The target is a bacterial hydrogenase formation chaperone of the HypC/HybG/HupF family.

Target sequence: MCLGIPMQVLDVDGFVARCEARGIQRDVSLFLLQDEALTPGDFVMVHVGYAIQKMSEQEARSAWELYDEMLGQLEGGSVDA

Starting nanobody, numbered sequentially along the chain: DVQLQESGGGLVQAGGSLRLSCAASGSIHPILIRGWWRQAPGKEREFVARIDYLLRPSLADSVKGRFTISIDSAENTLALQMNRLKPEDTAVYYCFAFNTRIYWGQGTQVTVSS

Computed backbone of the complex, before any changes:
């Protein structure tokens, strides 16, 4: 179950990170992960503007693959068609 | 809205133990992250421990090996077991919860005397 969007950290300034996914950049609050040593290149799960989990690149890729698979099923038809 | 009520704080000698509890009520949405922060006199509030939405605990380096965080699902309470307490653990401990916003309890005082 996907609770948010995996994003890559581009820069960290205090409790805020500039993050990117699929060409979209946003400022993301790090309040919930202040104990983590986040640096540019790290990945985070973002929910309603907060980073809620530090992720590996593989975890982020797997989450996006699941997200894309779900979208492909919606575009390729439903079980009731 | 979520309401959080802490309990279990008090005075203890160094080397002793305390168990904090935090009861949550009033939530319409699933709580995704629960945890504890603390604030010592003259310092900023700092992270202590959390349990994420995958039920994985994370603890600050300063408390690893001494503190354990857990959830009692039957009573919907968050607990912090604090062992081998040190004077530097003296602080007000705040329960927090996150769903679409962050909620804080009123805090409970923990004082560790030498």
């Amino acid at each position: 179950m996907c609770l948010g969007i995996p994003m890559q950290v581009l820069d960290v300034d205090g409790f805020v990170a500039r993050c990117e996914a699929r060409g979209i950049q946003r400022d993301v609050s790090l309040f919930l992960l202040q104990d983590e040593a986040l640096t540019p290149g790290d990945f985070v799960m973002v929910h309603v503007g907060y980073a809620i989990q530090k992720m590996s690149e593989q975890e982020a890729r797997s989450a996006w693959e699941l997200y894309d698979e779900m979208l492909g099923q919606l575009e390729g038809g439903s079980v009731d068609a | 809205d979520v309401q959080l009520q802490e309990s279990g704080g008090g005075l203890v000698q160094a080397g002793g133990s305390l168990r904090l509890s935090c009861a949550a009520s009033g939530s319409i949405h699933p709580i995704l992250i629960r945890g504890w922060w603390r604030q010592a006199p003259g310092k900023e509030r700092e992270f202590v421990a959390r349990i994420d939405y995958l039920l994985r605990p994370s603890l600050a380096d300063s408390v690893k090996g001494r503190f354990t965080i857990s959830i009692d699902s039957a009573e919907n309470t968050l607990a912090l077991q604090m062992n081998r307490l040190k004077p530097e653990d003296t602080a007000v401990y705040y329960c927090f919860a996150f769903n679409t916003r962050i909620y804080w309890g009123q805090g409970t005082q923990v004082t560790v005397s030498s």

All structures and binding changes described here are computational predictions rather than experimental observations.

The first mutant, L32->S in the nanobody's CDR1, is a poorer predicted binder than the starting design. Neither can be placed reliably on the target, so no contacts explain the difference. The starting design remains the baseline.

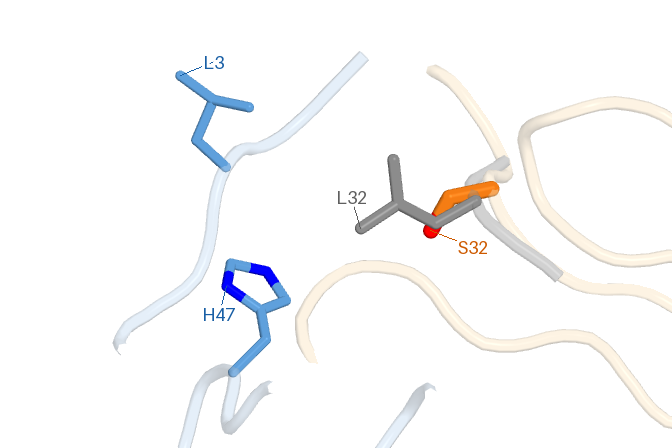
L32->S near target L3 and H47, with the old side chain gray, the new one orange and target residues blue. Dashes in these pictures mark polar contacts in a single prediction; the text follows the consensus of the predictions, so the two can differ.

F98->Y in CDR3 is predicted to improve binding and becomes the baseline. The nanobody now adopts a well-defined pose, with Y98 against target L32, H47, Y50 and I52, hydrogen bonding to H47, including its backbone. Tyrosine adds only a hydroxyl to phenylalanine, so that group probably helps fix the ring in place.

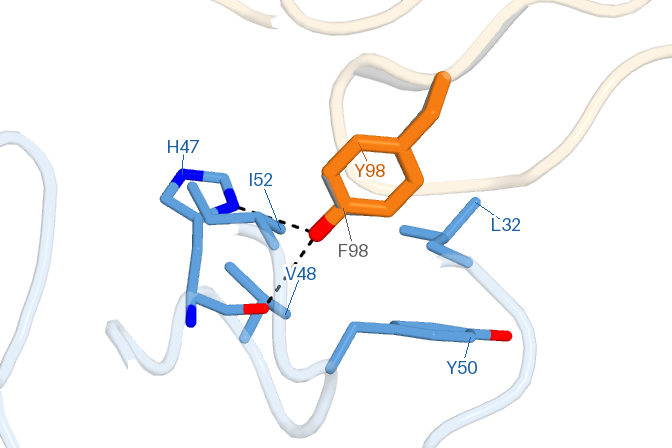
F98->Y with target L32, H47, V48, Y50 and I52.

Together, Y53->V in CDR2 and F96->T and N99->Q in CDR3 are expected to reduce affinity sharply, and the pose becomes uncertain. In the baseline, Y53 lies against target L3, I52 and Q53 and hydrogen bonds to Q53, while F96 and N99 only graze the target. Losing the large ring at 53 is the likeliest cause, though it is not tested alone.

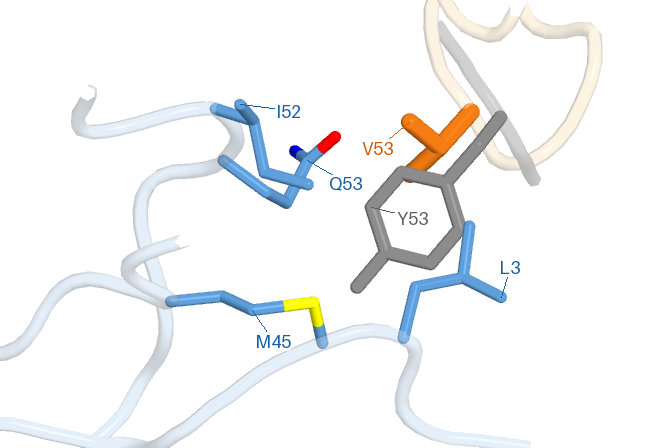
Y53->V with target L3, M45, I52 and Q53.

Combining L32->T and I33->L in CDR1 with N99->Q gives a much poorer predicted binder, with no dependable pose. The baseline's L32 rests on target L3 and H47, and its I33 on target L32 and I52. A smaller, polar threonine and a differently branched leucine may fit this largely hydrophobic surface badly, but N99->Q could also contribute.

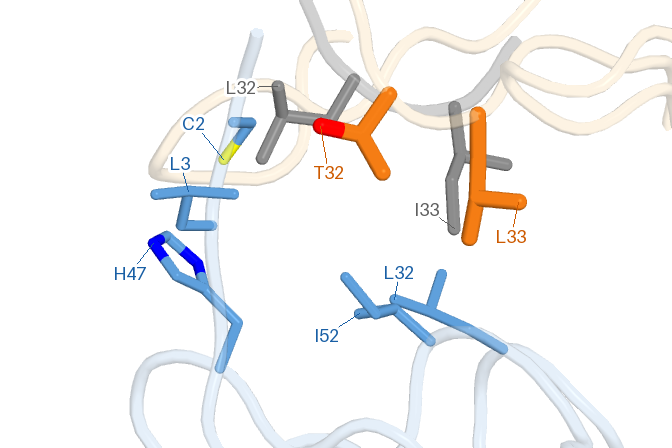
I33->L and L32->T with target C2, L3, L32, H47 and I52.

With R56->S in CDR2, the modelled interface deteriorates severely and the pose is no longer reliable. R56 lies against target Q53, which a short serine may struggle to reach. This baseline appears to depend on the arginine, and keeps it.

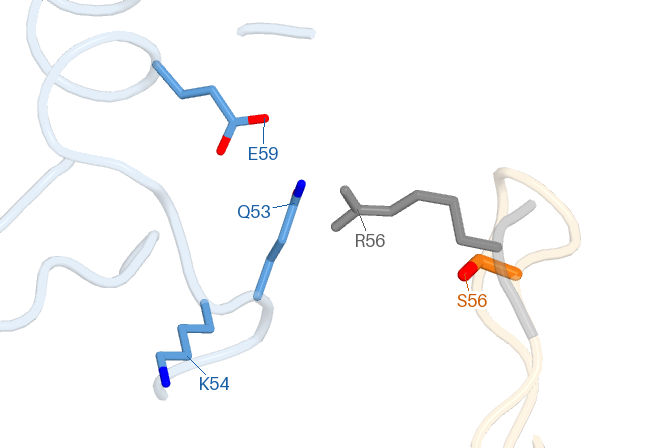
R56->S with target Q53, K54 and E59.

The next mutant, carrying D52->N and Y53->W in CDR2 plus N99->D, is expected to enhance affinity, and all three are carried forward. W53 covers target L3, I52 and Q53 as the tyrosine did, without the hydrogen bond. N52 now brushes target Q53, position 99 still grazes target H47, and the nanobody's S58 gains a hydrogen bond to target D35. The broader ring may suit this patch, but the credit cannot be divided.

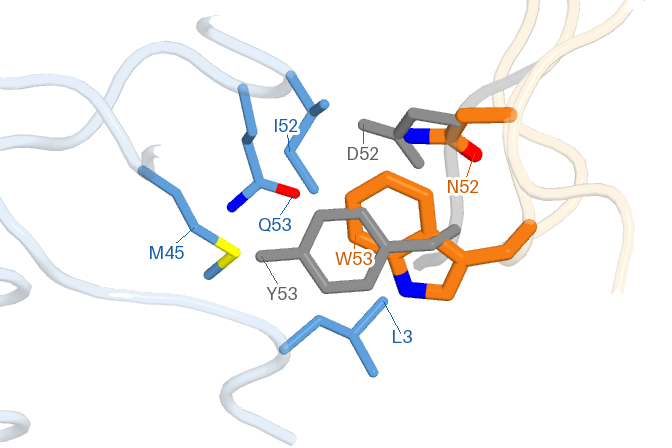
Y53->W and D52->N with target L3, M45, I52 and Q53.

The modelled interface improves with I28->T and I33->V in CDR1 plus F96->V, making this the new baseline. Position 28 has no lasting target contact either way. V33 keeps target L32 but loses I52, and position 96 trades a light touch on target L32 for one on F31. The nanobody's framework residue F47 now meets target Q34. Smaller side chains may let the surfaces settle together differently.

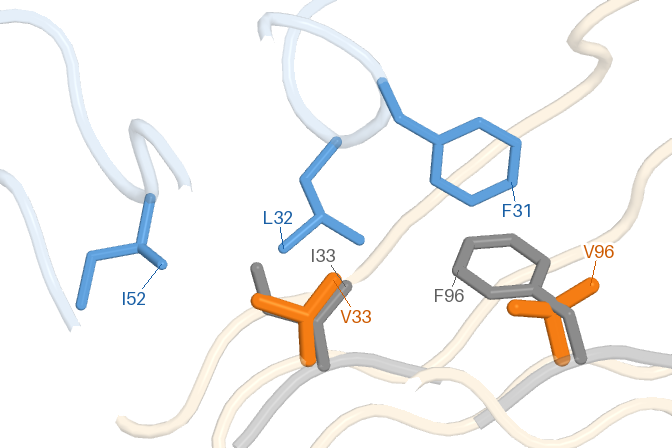
I33->V and F96->V with target F31, L32 and I52.

Y98->W is predicted to impair binding severely, leaving no trustworthy pose. Tryptophan is bulkier and lacks the hydroxyl, so it probably cannot reproduce tyrosine's fit among target L32, H47, Y50 and I52 or its hydrogen bonds to H47. Y98 stays.

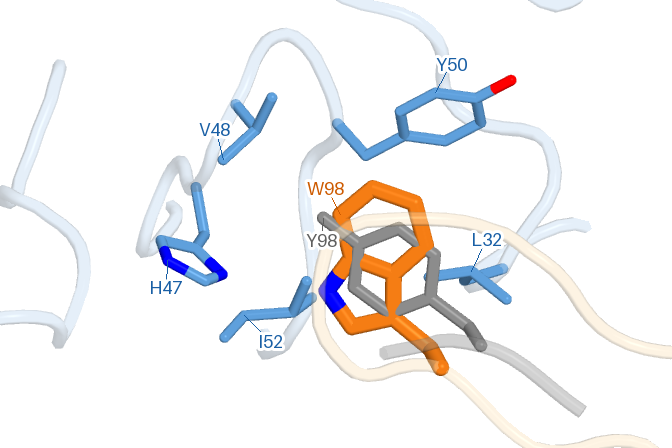
Y98->W with target L32, H47, V48, Y50 and I52.

On the current baseline, R56->S leaves predicted binding essentially unchanged and is not adopted. R56 now only skims target Q53, and serine makes no lasting contact. The intervening substitutions seem to have removed the dependence on this arginine.

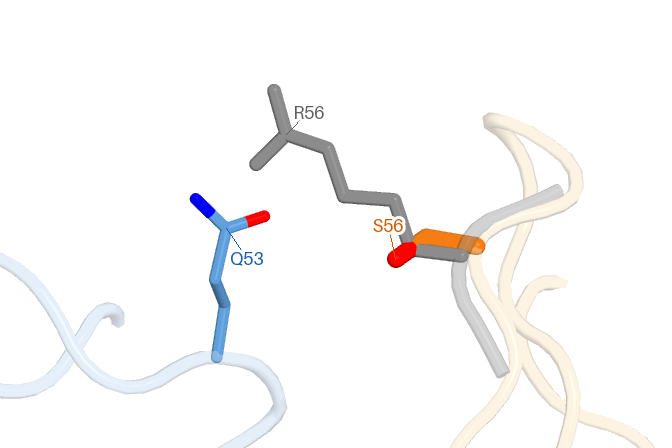
R56->S with target Q53.

A mutant with S58->P and L59->H in CDR2 plus V96->I is a far poorer predicted binder. Positions 58 and 59 both lose target D35, and position 96 shifts its faint contact from target F31 to L32. Elsewhere, the nanobody's L32, W37 and W53 lose target L3, Q34 and Q53 respectively, while its V33 gains target I52 and its L54 gains Q53. Proline's rigid backbone may drive this rearrangement, though the other substitutions could too.

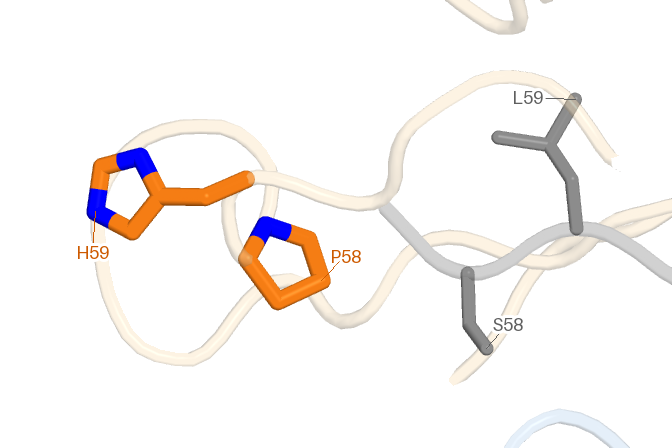
S58->P and L59->H, with the old binder laid onto the new pose and no target residue close enough to draw.

D99->M is expected to reduce affinity, so the baseline stands. Where aspartate grazes target H47, methionine hydrogen bonds to it through its own backbone, and the nanobody's L32 loses target L3. These contacts do not clearly explain the decline, but an added hydrogen bond evidently guarantees nothing.

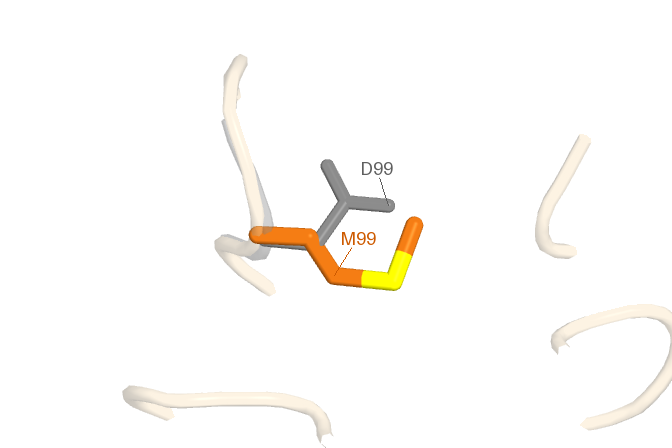
D99->M, with no target residue close enough to draw.

Predicted affinity holds steady with D99->N, and D99 is retained. Both residues touch target H47 only lightly, so the negative charge seems unimportant. This also suggests that the earlier gain with N99->D came from the accompanying substitutions at 52 and 53.

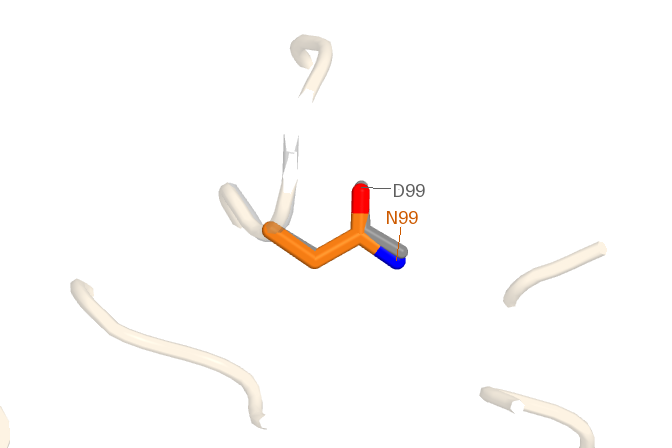
D99->N, with no target residue close enough to draw.

T100->V in CDR3 makes no appreciable difference to the modelled binding and is set aside. Threonine sits against target V48, while the similarly shaped valine brushes H47 and V48. Exchanging the hydroxyl for a methyl apparently matters little here.

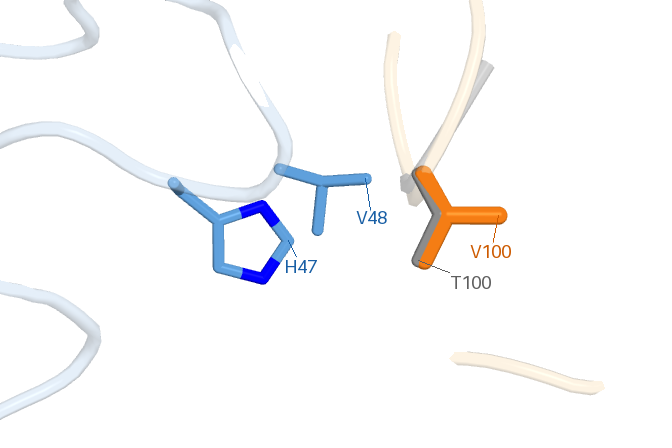
T100->V with target H47 and V48.

Making N52->F, D99->A and the CDR3 substitution I102->K together is predicted to impair binding greatly, and the pose becomes unreliable. In the baseline, N52 and D99 make only glancing contacts, whereas I102 nestles against target F31, L32 and Y50. A charged lysine on that hydrophobic patch is the leading suspect, although a bulky F52 might also interfere.

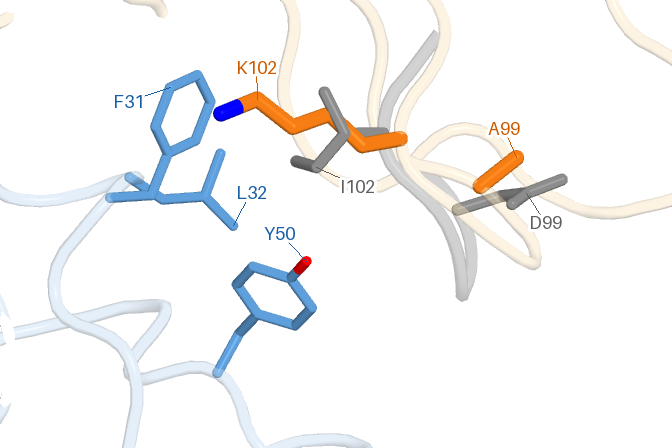
I102->K and D99->A laid onto the earlier design's pose, with target F31, L32 and Y50.

The modelled interface deteriorates markedly with R50->N and L59->G in CDR2 plus Y98->F. N50 keeps a hydrogen bond to the backbone of target L32 but gives up arginine's contact with L33 and its salt bridges to D35 and E36. F98 keeps tyrosine's neighbours without the hydrogen bonds to target H47. New hydrogen bonds, from the G59 backbone to target D35 and from N52 to target Q53, do not compensate. The losses at 50 and 98 are both plausible causes.

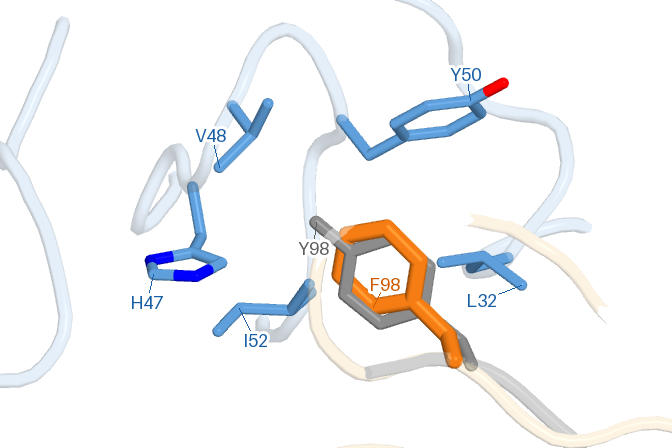
Y98->F with target L32, H47, V48, Y50 and I52.

S58->G yields a better predicted binder and becomes the baseline. The hydrogen bond to target D35 fades to a light touch, and the nanobody's V33 gains target I52. Its W37 loses target Q34, and its R50 loses target L33 and the bond to the L32 backbone. Contacts alone do not explain the gain; glycine's flexibility may let CDR2 sit more comfortably.

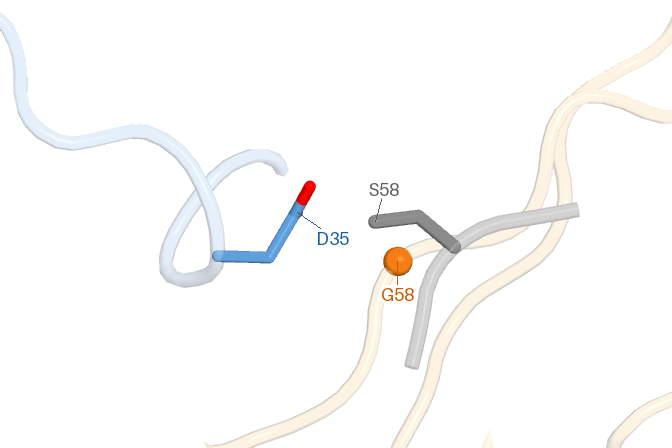
S58->G with target D35.

Applied to this baseline, R56->S is neutral for predicted affinity, and R56 stays. Both side chains only skim target Q53, consistent with this position now being peripheral.

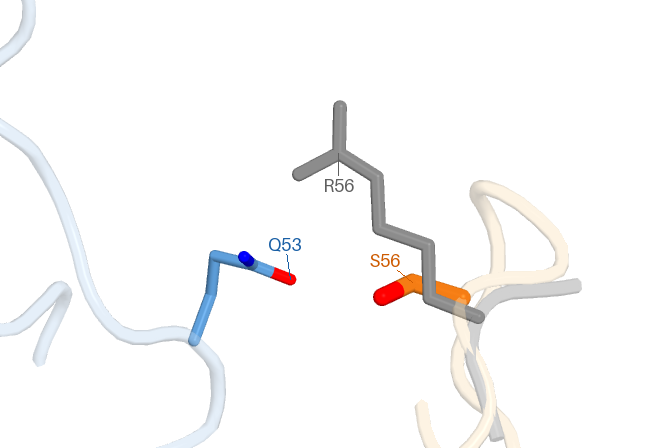
R56->S with target Q53.

The combination of W53->Y, V96->F and Y98->F is expected to reduce affinity substantially. Y53 keeps target L3 and I52 but loses tryptophan's contacts with M45 and Q53, and F98 again lacks the hydrogen bonds to target H47. Gains elsewhere, including F96 against target L32 and a hydrogen bond from N52 to the backbone of target I52, are not enough. The result fits a preference for W53 and Y98 without isolating either.

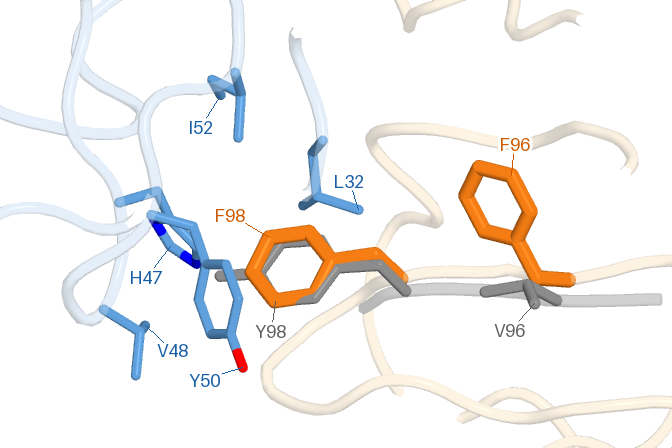
Y98->F and V96->F with target L32, H47, V48, Y50 and I52.

The best design overall is the baseline established by S58->G, a far better predicted binder than the start, with a confidently modelled interface. It carries I28->T, I33->V, D52->N, Y53->W, S58->G, F96->V, F98->Y and N99->D.

Final sequence: DVQLQESGGGLVQAGGSLRLSCAASGSTHPILVRGWWRQAPGKEREFVARINWLLRPGLADSVKGRFTISIDSAENTLALQMNRLKPEDTAVYYCVAYDTRIYWGQGTQVTVSS

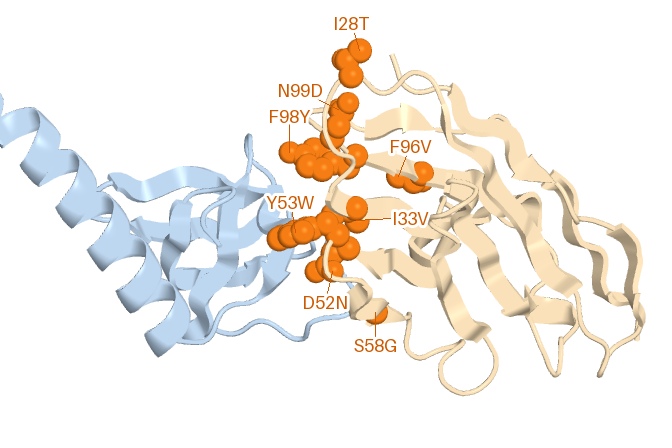
The final complex, with the target pale blue, the binder pale orange and side chains that differ from the start as orange spheres.

For this target, the predictions most clearly favor tyrosine at nanobody position 98, its ring among target L32, H47, Y50 and I52 and its hydroxyl available to H47. They also favor a large aromatic at 53, tryptophan in the best design, over target L3, M45, I52 and Q53. Hydrophobic side chains complete this surface: the nanobody's L32 on target H47, V33 on target L32 and I52, I102 on target F31 and Y50, and framework W37 and W104 on target F31. At the acidic loop, the nanobody's R50 pairs with target D35 and E36, and its F47 lies against Q34 and D35, with glycine preferred at 58.

The predictions argue against phenylalanine or tryptophan at 98, serine at 32 and methionine at 99. Less certainly, since these appear only in combinations, they discourage a small residue at 53, a charge at 102, proline at 58 and loss of the arginine at 50. Asparagine at 99 and valine at 100 are tolerated, while serine at 56 is tolerated only in the later baselines.